Nanobody variants against a HicB family antitoxin

The surface covered by this nanobody on its target, a HicB family antitoxin from a toxin-antitoxin system, consisted of strands bordered by helices and loops. The strands presented a leucine and a tryptophan among polar side chains, and the helices added a methionine, a histidine and positively charged residues.

Target sequence: MTTAKKAERTLQQVKMPDDLHRAIKMKAVQDDVLMQEVFDEAMKKLIADRKTKKIQYLASPREGKSRSFWLRDSILTEVQSAAEQDDVPVNRVEYTALVRFFE

Starting nanobody: EVQLVESGGGLVQPGGSLTLSCAASGFTVSDNAMAWYRQAPGKKRELVAGITDEGNTAYADSVKGRFTISRDNAKNSVYLQMNSLRAEDTAVYYCAAHIPDDDEPSPTVYWGQGTLVTVSS

In silico complex, binder last:
Amino acid sequence: MTTAKKAERTLQQVKMPDDLHRAIKMKAVQDDVLMQEVFDEAMKKLIADRKTKKIQYLASPREGKSRSFWLRDSILTEVQSAAEQDDVPVNRVEYTALVRFFE
Amino acid sequence: EVQLVESGGGLVQPGGSLTLSCAASGFTVSDNAMAWYRQAPGKKRELVAGITDEGNTAYADSVKGRFTISRDNAKNSVYLQMNSLRAEDTAVYYCAAHIPDDDEPSPTVYWGQGTLVTVSS
Repeated sequence: MTTAKKAERTLQQVKMPDDLHRAIKMKAVQDDVLMQEVFDEAMKKLIADRKTKKIQYLASPREGKSRSFWLRDSILTEVQSAAEQDDVPVNRVEYTALVRFFE
Repeated sequence: EVQLVESGGGLVQPGGSLTLSCAASGFTVSDNAMAWYRQAPGKKRELVAGITDEGNTAYADSVKGRFTISRDNAKNSVYLQMNSLRAEDTAVYYCAAHIPDDDEPSPTVYWGQGTLVTVSS
């Protein structure tokens, strides 16, 4: 049995309003972690919630900019599976996860 | 027009060092995620190192602690410092720019032509 690799990541890009981007940055500073680790945690929470709740996916925001995060491959696989099963784009799953994480 | 021009590849002994450079034009490096990928013969192209517009970096496990990605915004360039090189680092190295489209789920990735790094005794 091979130990899972810790550092493999794939770039994800998500359009979001400035206040959500600022919240992610502030959380990363408060926790002394990189923004990508906050992104990891938000995705993990949505995946966990999805096992017991029906997720209401948000439309992409009309205002904001695309922001980039290096997401762990193991988490991305779960996000992609959720997106496929729920018939929504991956970036909508990711945006929804972030909004939920900070509410 | 987006262009990426790589340089710095070559032949080096195991344990040696190289610096790869990527000069970008047609877009601003600091506004975008930039990355170095590599492809060895018979293998799939893999991420080596990446840097977001916010400066957050990611590295493949196989290069962590040996390679460093950086950028110089004044020169609109991205670099890969490669130290403690090994035979398994032999590959064509590609600079990539991940430039998002606001309404597309998949970003456009722009590639340089690649620069060969050979690590051999």

All structures and effects on binding described here were computed, and none has been checked by experiment. Residues are numbered sequentially along each chain, without an antibody numbering scheme.

In the starting model, the binder's CDR2 reached from target strand residues S68 and W70 to helix residues H21, K25, M35 and Q36. CDR3 lay against target L11, Q13 and S66, CDR1 met L11, and the framework touched W70, A7 and E8. Each mutant was made from, and compared with, the best design up to that point, called the working design.

1. E54->A in CDR2 gave a far poorer predicted binder. The glutamate had formed a hydrogen bond with target H21 and a salt bridge with K25 while resting against M35. Alanine can make neither polar interaction, which probably contributed to the loss, but the mutant could not be placed reliably on the target. E54 was kept.

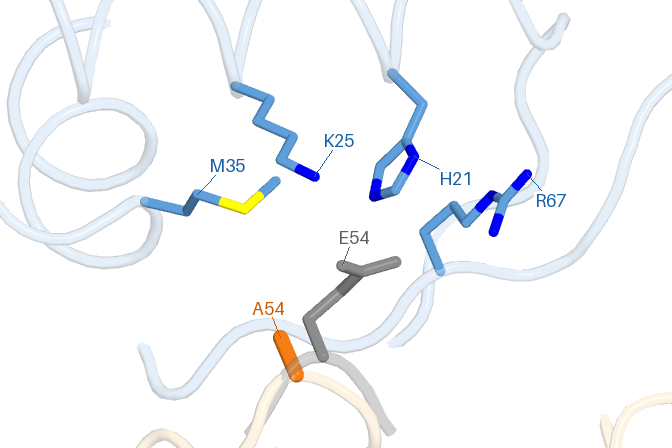
E54->A with target H21, K25, M35 and R67, showing the old side chain in gray, the new one in orange and target residues in blue. Dashes in these pictures mark polar contacts in a single prediction; the description keeps to bonds found in a majority of the models.

2. H98->V in CDR3 also made a far poorer predicted binder. The histidine had lain against target L11, with its backbone hydrogen-bonded to Q13. The mutant's binding position was uncertain. Valine has the same backbone groups, so its short, branched side chain may have been the wrong shape to hold the loop against this strand.

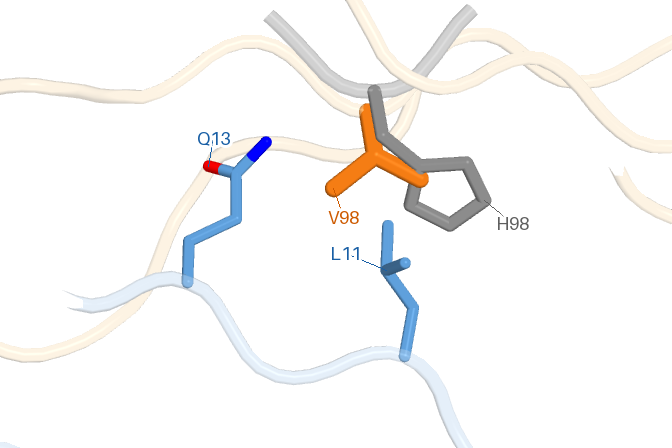
Close-up of H98->V with target residues L11 and Q13.

3. P105->T in CDR3 produced a better predicted binder, which became the working design. The proline had only grazed target N91, and the threonine made no consistent contact with the target. The contacts therefore do not explain the gain, although removing the proline ring may have eased a constraint on the loop.

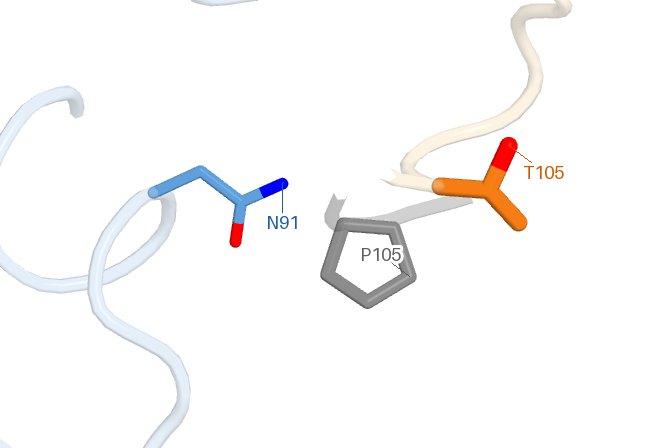
The P105->T substitution, shown with target N91.

4. With T52->W in CDR2, the nanobody was a much poorer predicted binder. The threonine had fitted against target S68 and W70, and no dependable complex was obtained with tryptophan in its place. A large indole ring probably could not be accommodated so close to the strand.

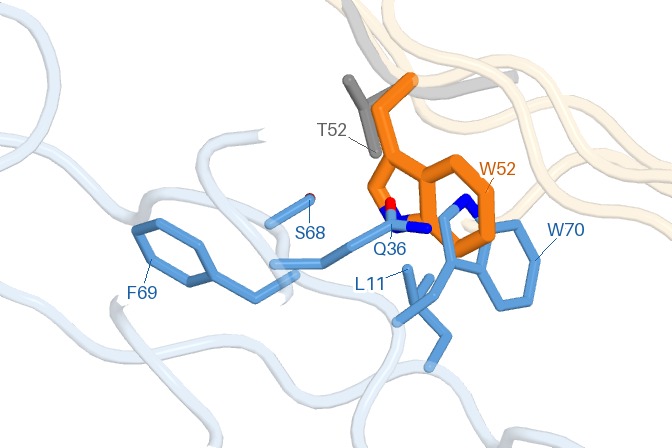
T52->W laid onto the earlier design's pose, with target L11, Q36, S68, F69 and W70.

5. I51->M in CDR2 left predicted binding about the same, and I51 stayed. Both isoleucine and methionine made only glancing contact with target W70. Exchanging hydrophobic side chains of similar size appeared to matter little at a position so lightly involved in the interface.

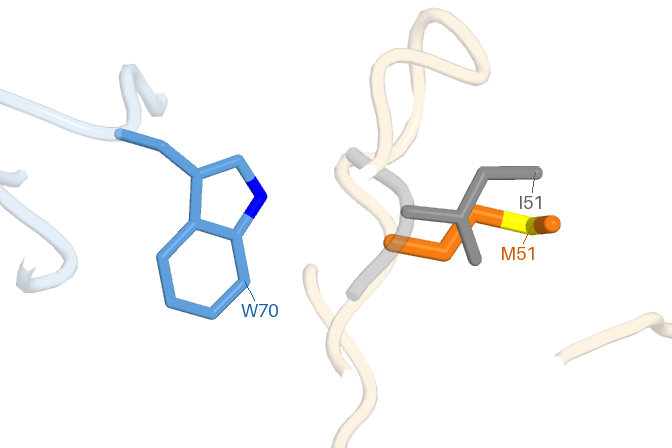
Close-up of I51->M with target W70.

6. I51->W at the same CDR2 position yielded a far poorer predicted binder. The isoleucine had scarcely reached target W70, so losing that contact would hardly explain why the mutant had no well-defined placement. Since methionine was tolerated, the bulk of tryptophan may have disturbed the nanobody's own packing beneath CDR2.

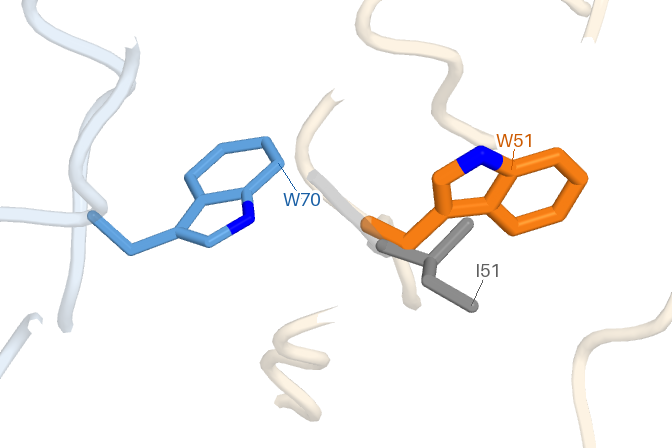
The I51->W substitution, shown with target W70.

7. E54->V in CDR2 resulted in a poorer predicted binder. In the working design, the glutamate lay against target H21 and M35 and paired with the charge of K25. Valine preserved only the M35 contact, suggesting that hydrophobic contact alone could not stand in for an acidic group at this site.

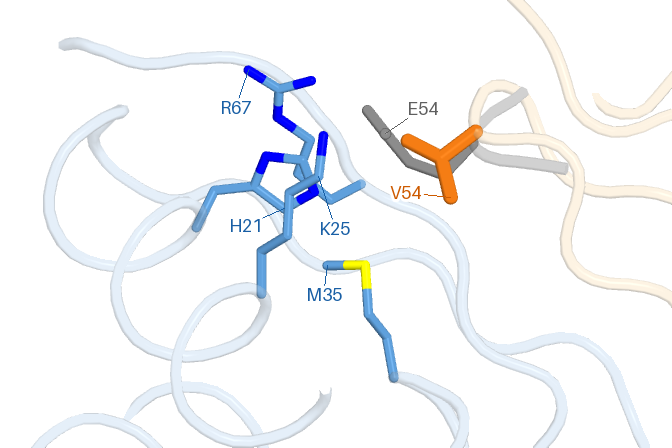
E54->V among target residues H21, K25, M35 and R67.

8. D53->E in CDR2 gave a better predicted binder and was carried forward. The aspartate had merely brushed target R67 and S68, whereas the glutamate hydrogen-bonded to both the backbone and the side chain of S68. One extra methylene apparently brought the same acidic group within reach of the strand. A close approach of like charges, between binder D61 and target E8, was also absent from this model.

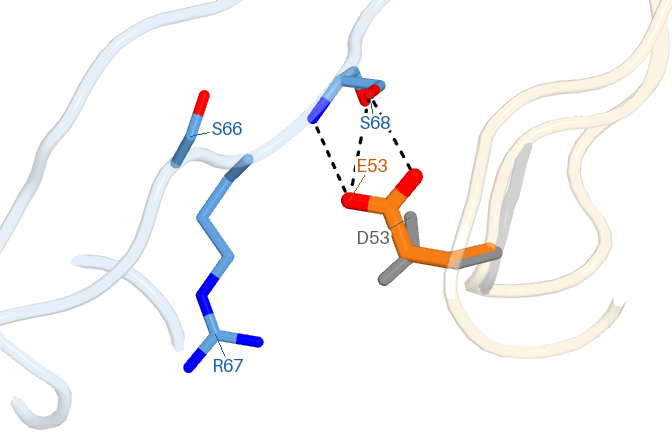
Close-up of D53->E with target S66, R67 and S68.

9. The CDR2 mutant E54->D was a better predicted binder and became the working design. Aspartate retained the salt bridge to target K25 and the contact with M35, and it formed a hydrogen bond with H21, which glutamate had simply rested against in the preceding design. Binder N56 also gained packing against M35. The shorter side chain may have let this part of the loop sit more snugly while keeping its charge.

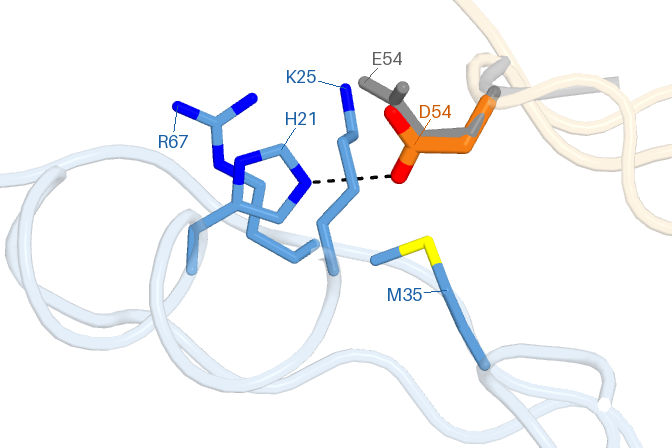
The E54->D substitution with target H21, K25, M35 and R67.

10. T57->E in CDR2 made no appreciable difference to predicted binding and was not adopted. Both residues hydrogen-bonded to target Q36 through their own backbone. That bond does not call for a particular side chain, which probably explains why the added length and charge were tolerated.

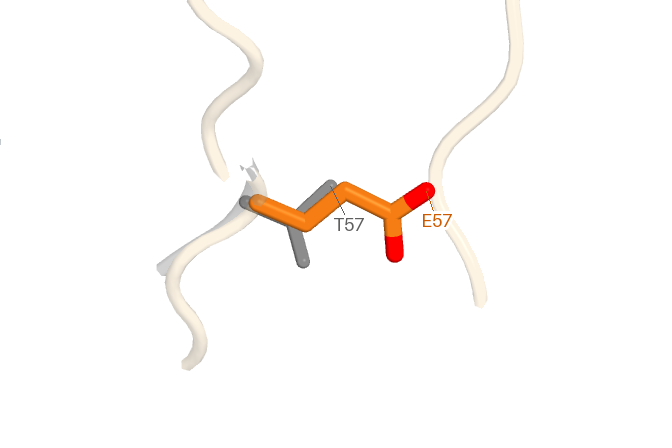
Close-up of T57->E, with no target residue near enough to be drawn.

11. T52->L in CDR2 produced a far poorer predicted binder. Threonine had sat against target S68 and W70, while the leucine mutant had no trustworthy binding arrangement. Leucine often packs well beside an aromatic ring, but this result and the tryptophan mutant together suggested a shortage of room. Loss of the threonine's hydroxyl or branching pattern could also have mattered.

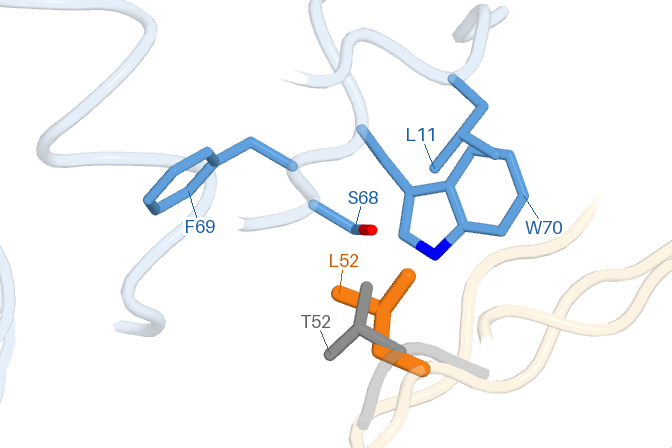
T52->L with target residues L11, S68, F69 and W70.

12. After D54->L in CDR2, the nanobody was a much poorer predicted binder. Leucine still touched target M35, but the hydrogen bond to H21 and the salt bridge to K25 were gone, as was the packing of binder N56 against M35. Like alanine and valine before it, leucine pointed to the carboxylate as the valuable feature of position 54.

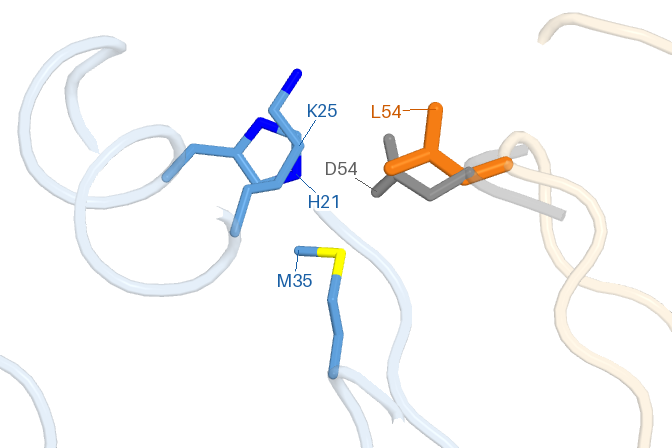
Close-up of D54->L with target H21, K25 and M35.

13. N56->G in CDR2 made a poorer predicted binder. The asparagine had nestled against target L34 and M35 and hydrogen-bonded to the M35 backbone. Glycine gave up these contacts and formed a backbone hydrogen bond to target W70, which seemed too little to compensate. The hydrogen bond from binder D61 to the backbone of target A7 also disappeared.

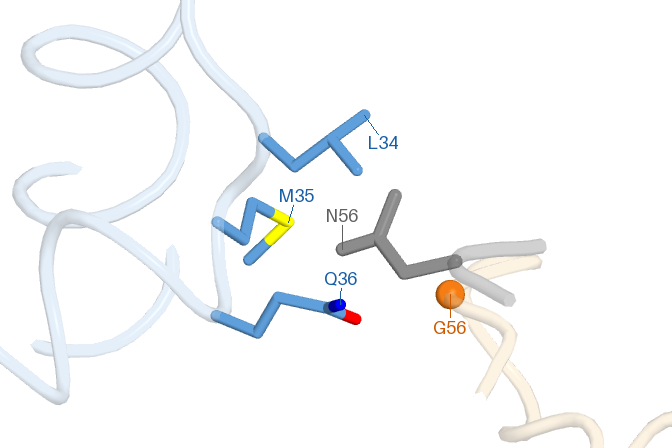
The N56->G substitution with target L34, M35 and Q36.

14. E104->N in CDR3 gave a comparable predicted binder, so the working design was unchanged. The glutamate had contacted target K15, formed a salt bridge with R92 and hydrogen-bonded through its backbone to N91. Asparagine held no lasting contact, and binder D61 lost its bond to target A7. These interactions apparently added little, perhaps in part because a salt bridge competes with water for both charges.

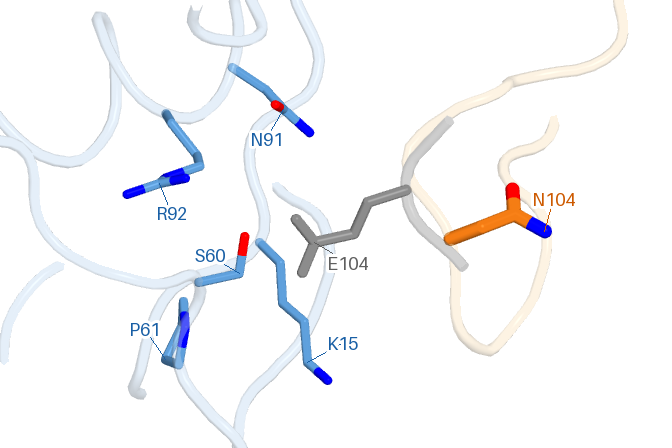
E104->N with target residues K15, S60, P61, N91 and R92.

15. E104->G in CDR3 likewise left predicted binding essentially level. Glycine only skimmed target K15 and S66, without the glutamate's bonds to N91 and R92, and the link between binder D61 and target A7 was again missing. Tolerance of removing the whole side chain strengthened the inference that position 104 carried little of the interface.

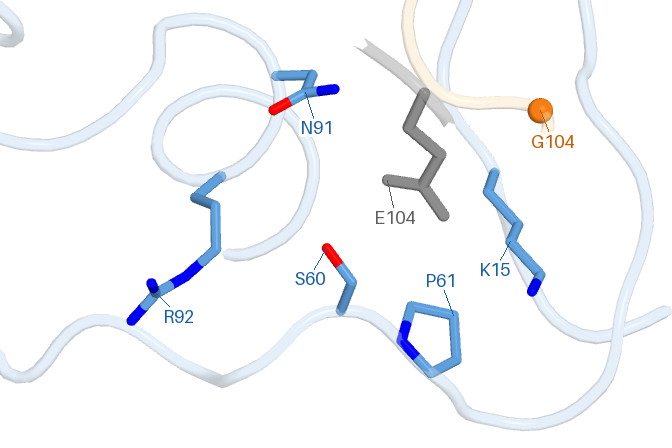
Close-up of E104->G with target K15, S60, P61, N91 and R92.

16. N56->H in CDR2 yielded a far poorer predicted binder. Histidine stayed against target M35 and gained a backbone hydrogen bond to W70, but lost the L34 contact and the bond to the M35 backbone. The bonds from binder T57 to target Q36 and from binder D61 to target A7 went too. The ring may have displaced the adjoining backbone, a cost that glycine had avoided.

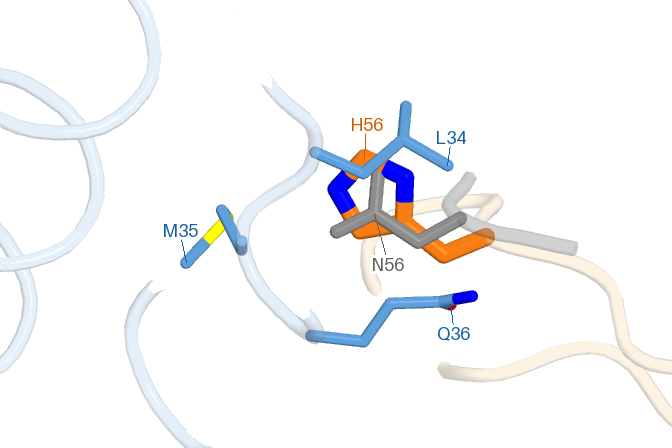
N56->H shown with target residues L34, M35 and Q36.

17. The CDR2 mutant N56->F was a far poorer predicted binder as well. Phenylalanine contacted target L34 and M35 and made the backbone bond to W70, but its side chain could not hydrogen-bond to the M35 backbone. Binder D54 lost its packing against M35, and binder T57 and D61 lost their bonds to target Q36 and A7, respectively. As with histidine, a ring seemed to unsettle neighboring contacts, even though it suited the hydrophobic character of L34 and M35.

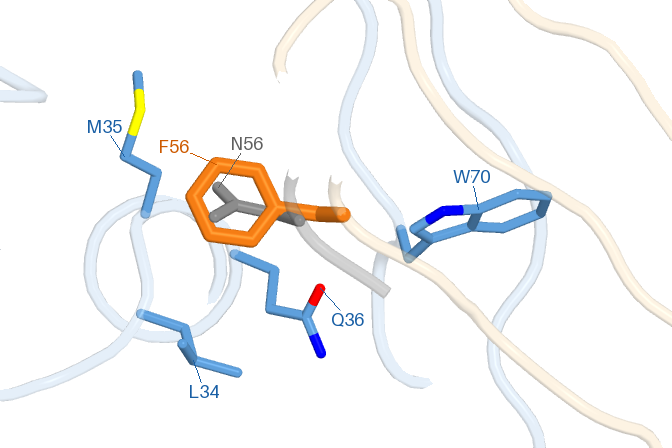
Close-up of N56->F with target L34, M35, Q36 and W70.

18. E104->D in CDR3 gave neither a better nor a poorer predicted binder, and E104 was retained. Aspartate kept the contact with target K15 and the salt bridge to R92, and its side chain hydrogen-bonded to S60 and N91 in place of the earlier backbone bond to N91. Added polar contacts here appeared to matter as little as lost ones had.

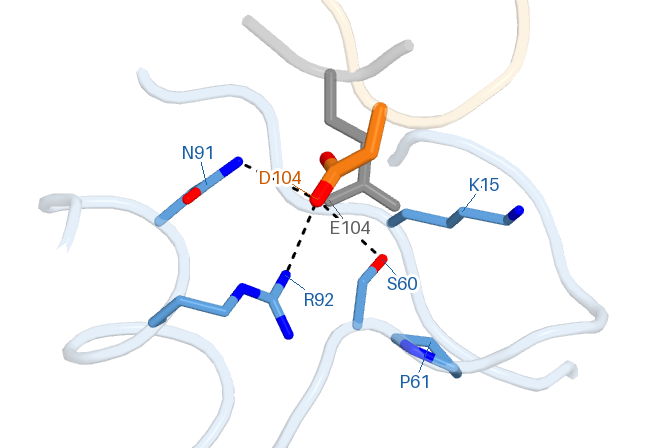
The E104->D substitution with target K15, S60, P61, N91 and R92.

19. T52->Q in CDR2 resulted in a much poorer predicted binder. Where threonine had fitted against target S68 and W70, the glutamine mutant could not be positioned with any certainty. A flexible polar side chain thus fared as badly as leucine and tryptophan, making size or shape a likelier common cause than polarity.

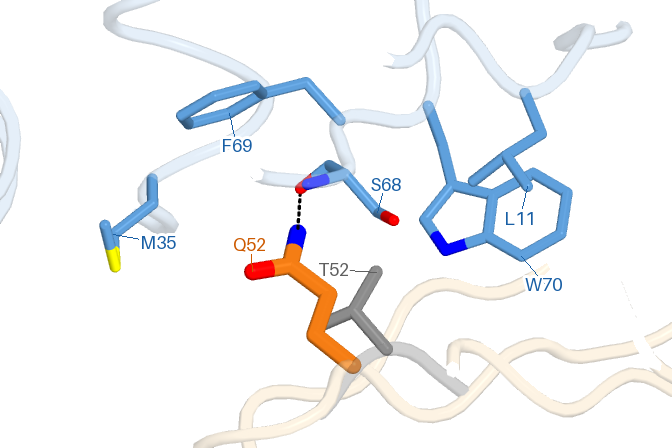
T52->Q with target residues L11, M35, S68, F69 and W70.

The highest-ranked design of the series was mutant 9, which carried D53->E + E54->D + P105->T. It was a far better predicted binder than the starting nanobody, and its interface was modeled with confidence.

Final nanobody: EVQLVESGGGLVQPGGSLTLSCAASGFTVSDNAMAWYRQAPGKKRELVAGITEDGNTAYADSVKGRFTISRDNAKNSVYLQMNSLRAEDTAVYYCAAHIPDDDETSPTVYWGQGTLVTVSS

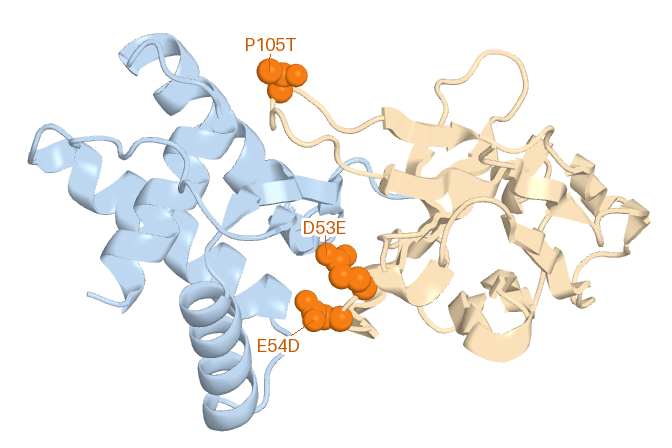
The whole final complex, with the target in pale blue, the binder in pale orange and the side chains that differ from the start as orange spheres.

For this target, the predictions favored a closely fitted CDR2 built from small or polar side chains. Binder position 54 needed an acid facing target H21 and K25, with aspartate preferred to glutamate. At position 53 the preference was reversed, as the longer glutamate reached target S68. Position 52 did best with a compact threonine against target S68 and W70, although nothing smaller was tried. Position 56 did best with asparagine, which combined packing against target L34 and M35 with a hydrogen bond to the M35 backbone.

In CDR3, the predictions favored histidine over valine at position 98, beside target L11 and Q13, and threonine over proline at position 105, for reasons the contacts did not reveal. Binder position 104 accepted every replacement tried despite its modeled salt bridge, position 57 accepted glutamate, and position 51 accepted methionine. Binder A33 covered target L11, and binder A35, L47 and A58 lay against target W70, but these residues were never varied, so their importance remained unknown.

The changes to avoid, according to the predictions, were a nonpolar residue at binder position 54, a larger side chain at 52, tryptophan at 51, valine at 98, and an aromatic ring or, less severely, glycine at 56. Across CDR2, adjusting the length of an acidic side chain to suit its partner served predicted binding better than adding hydrophobic bulk.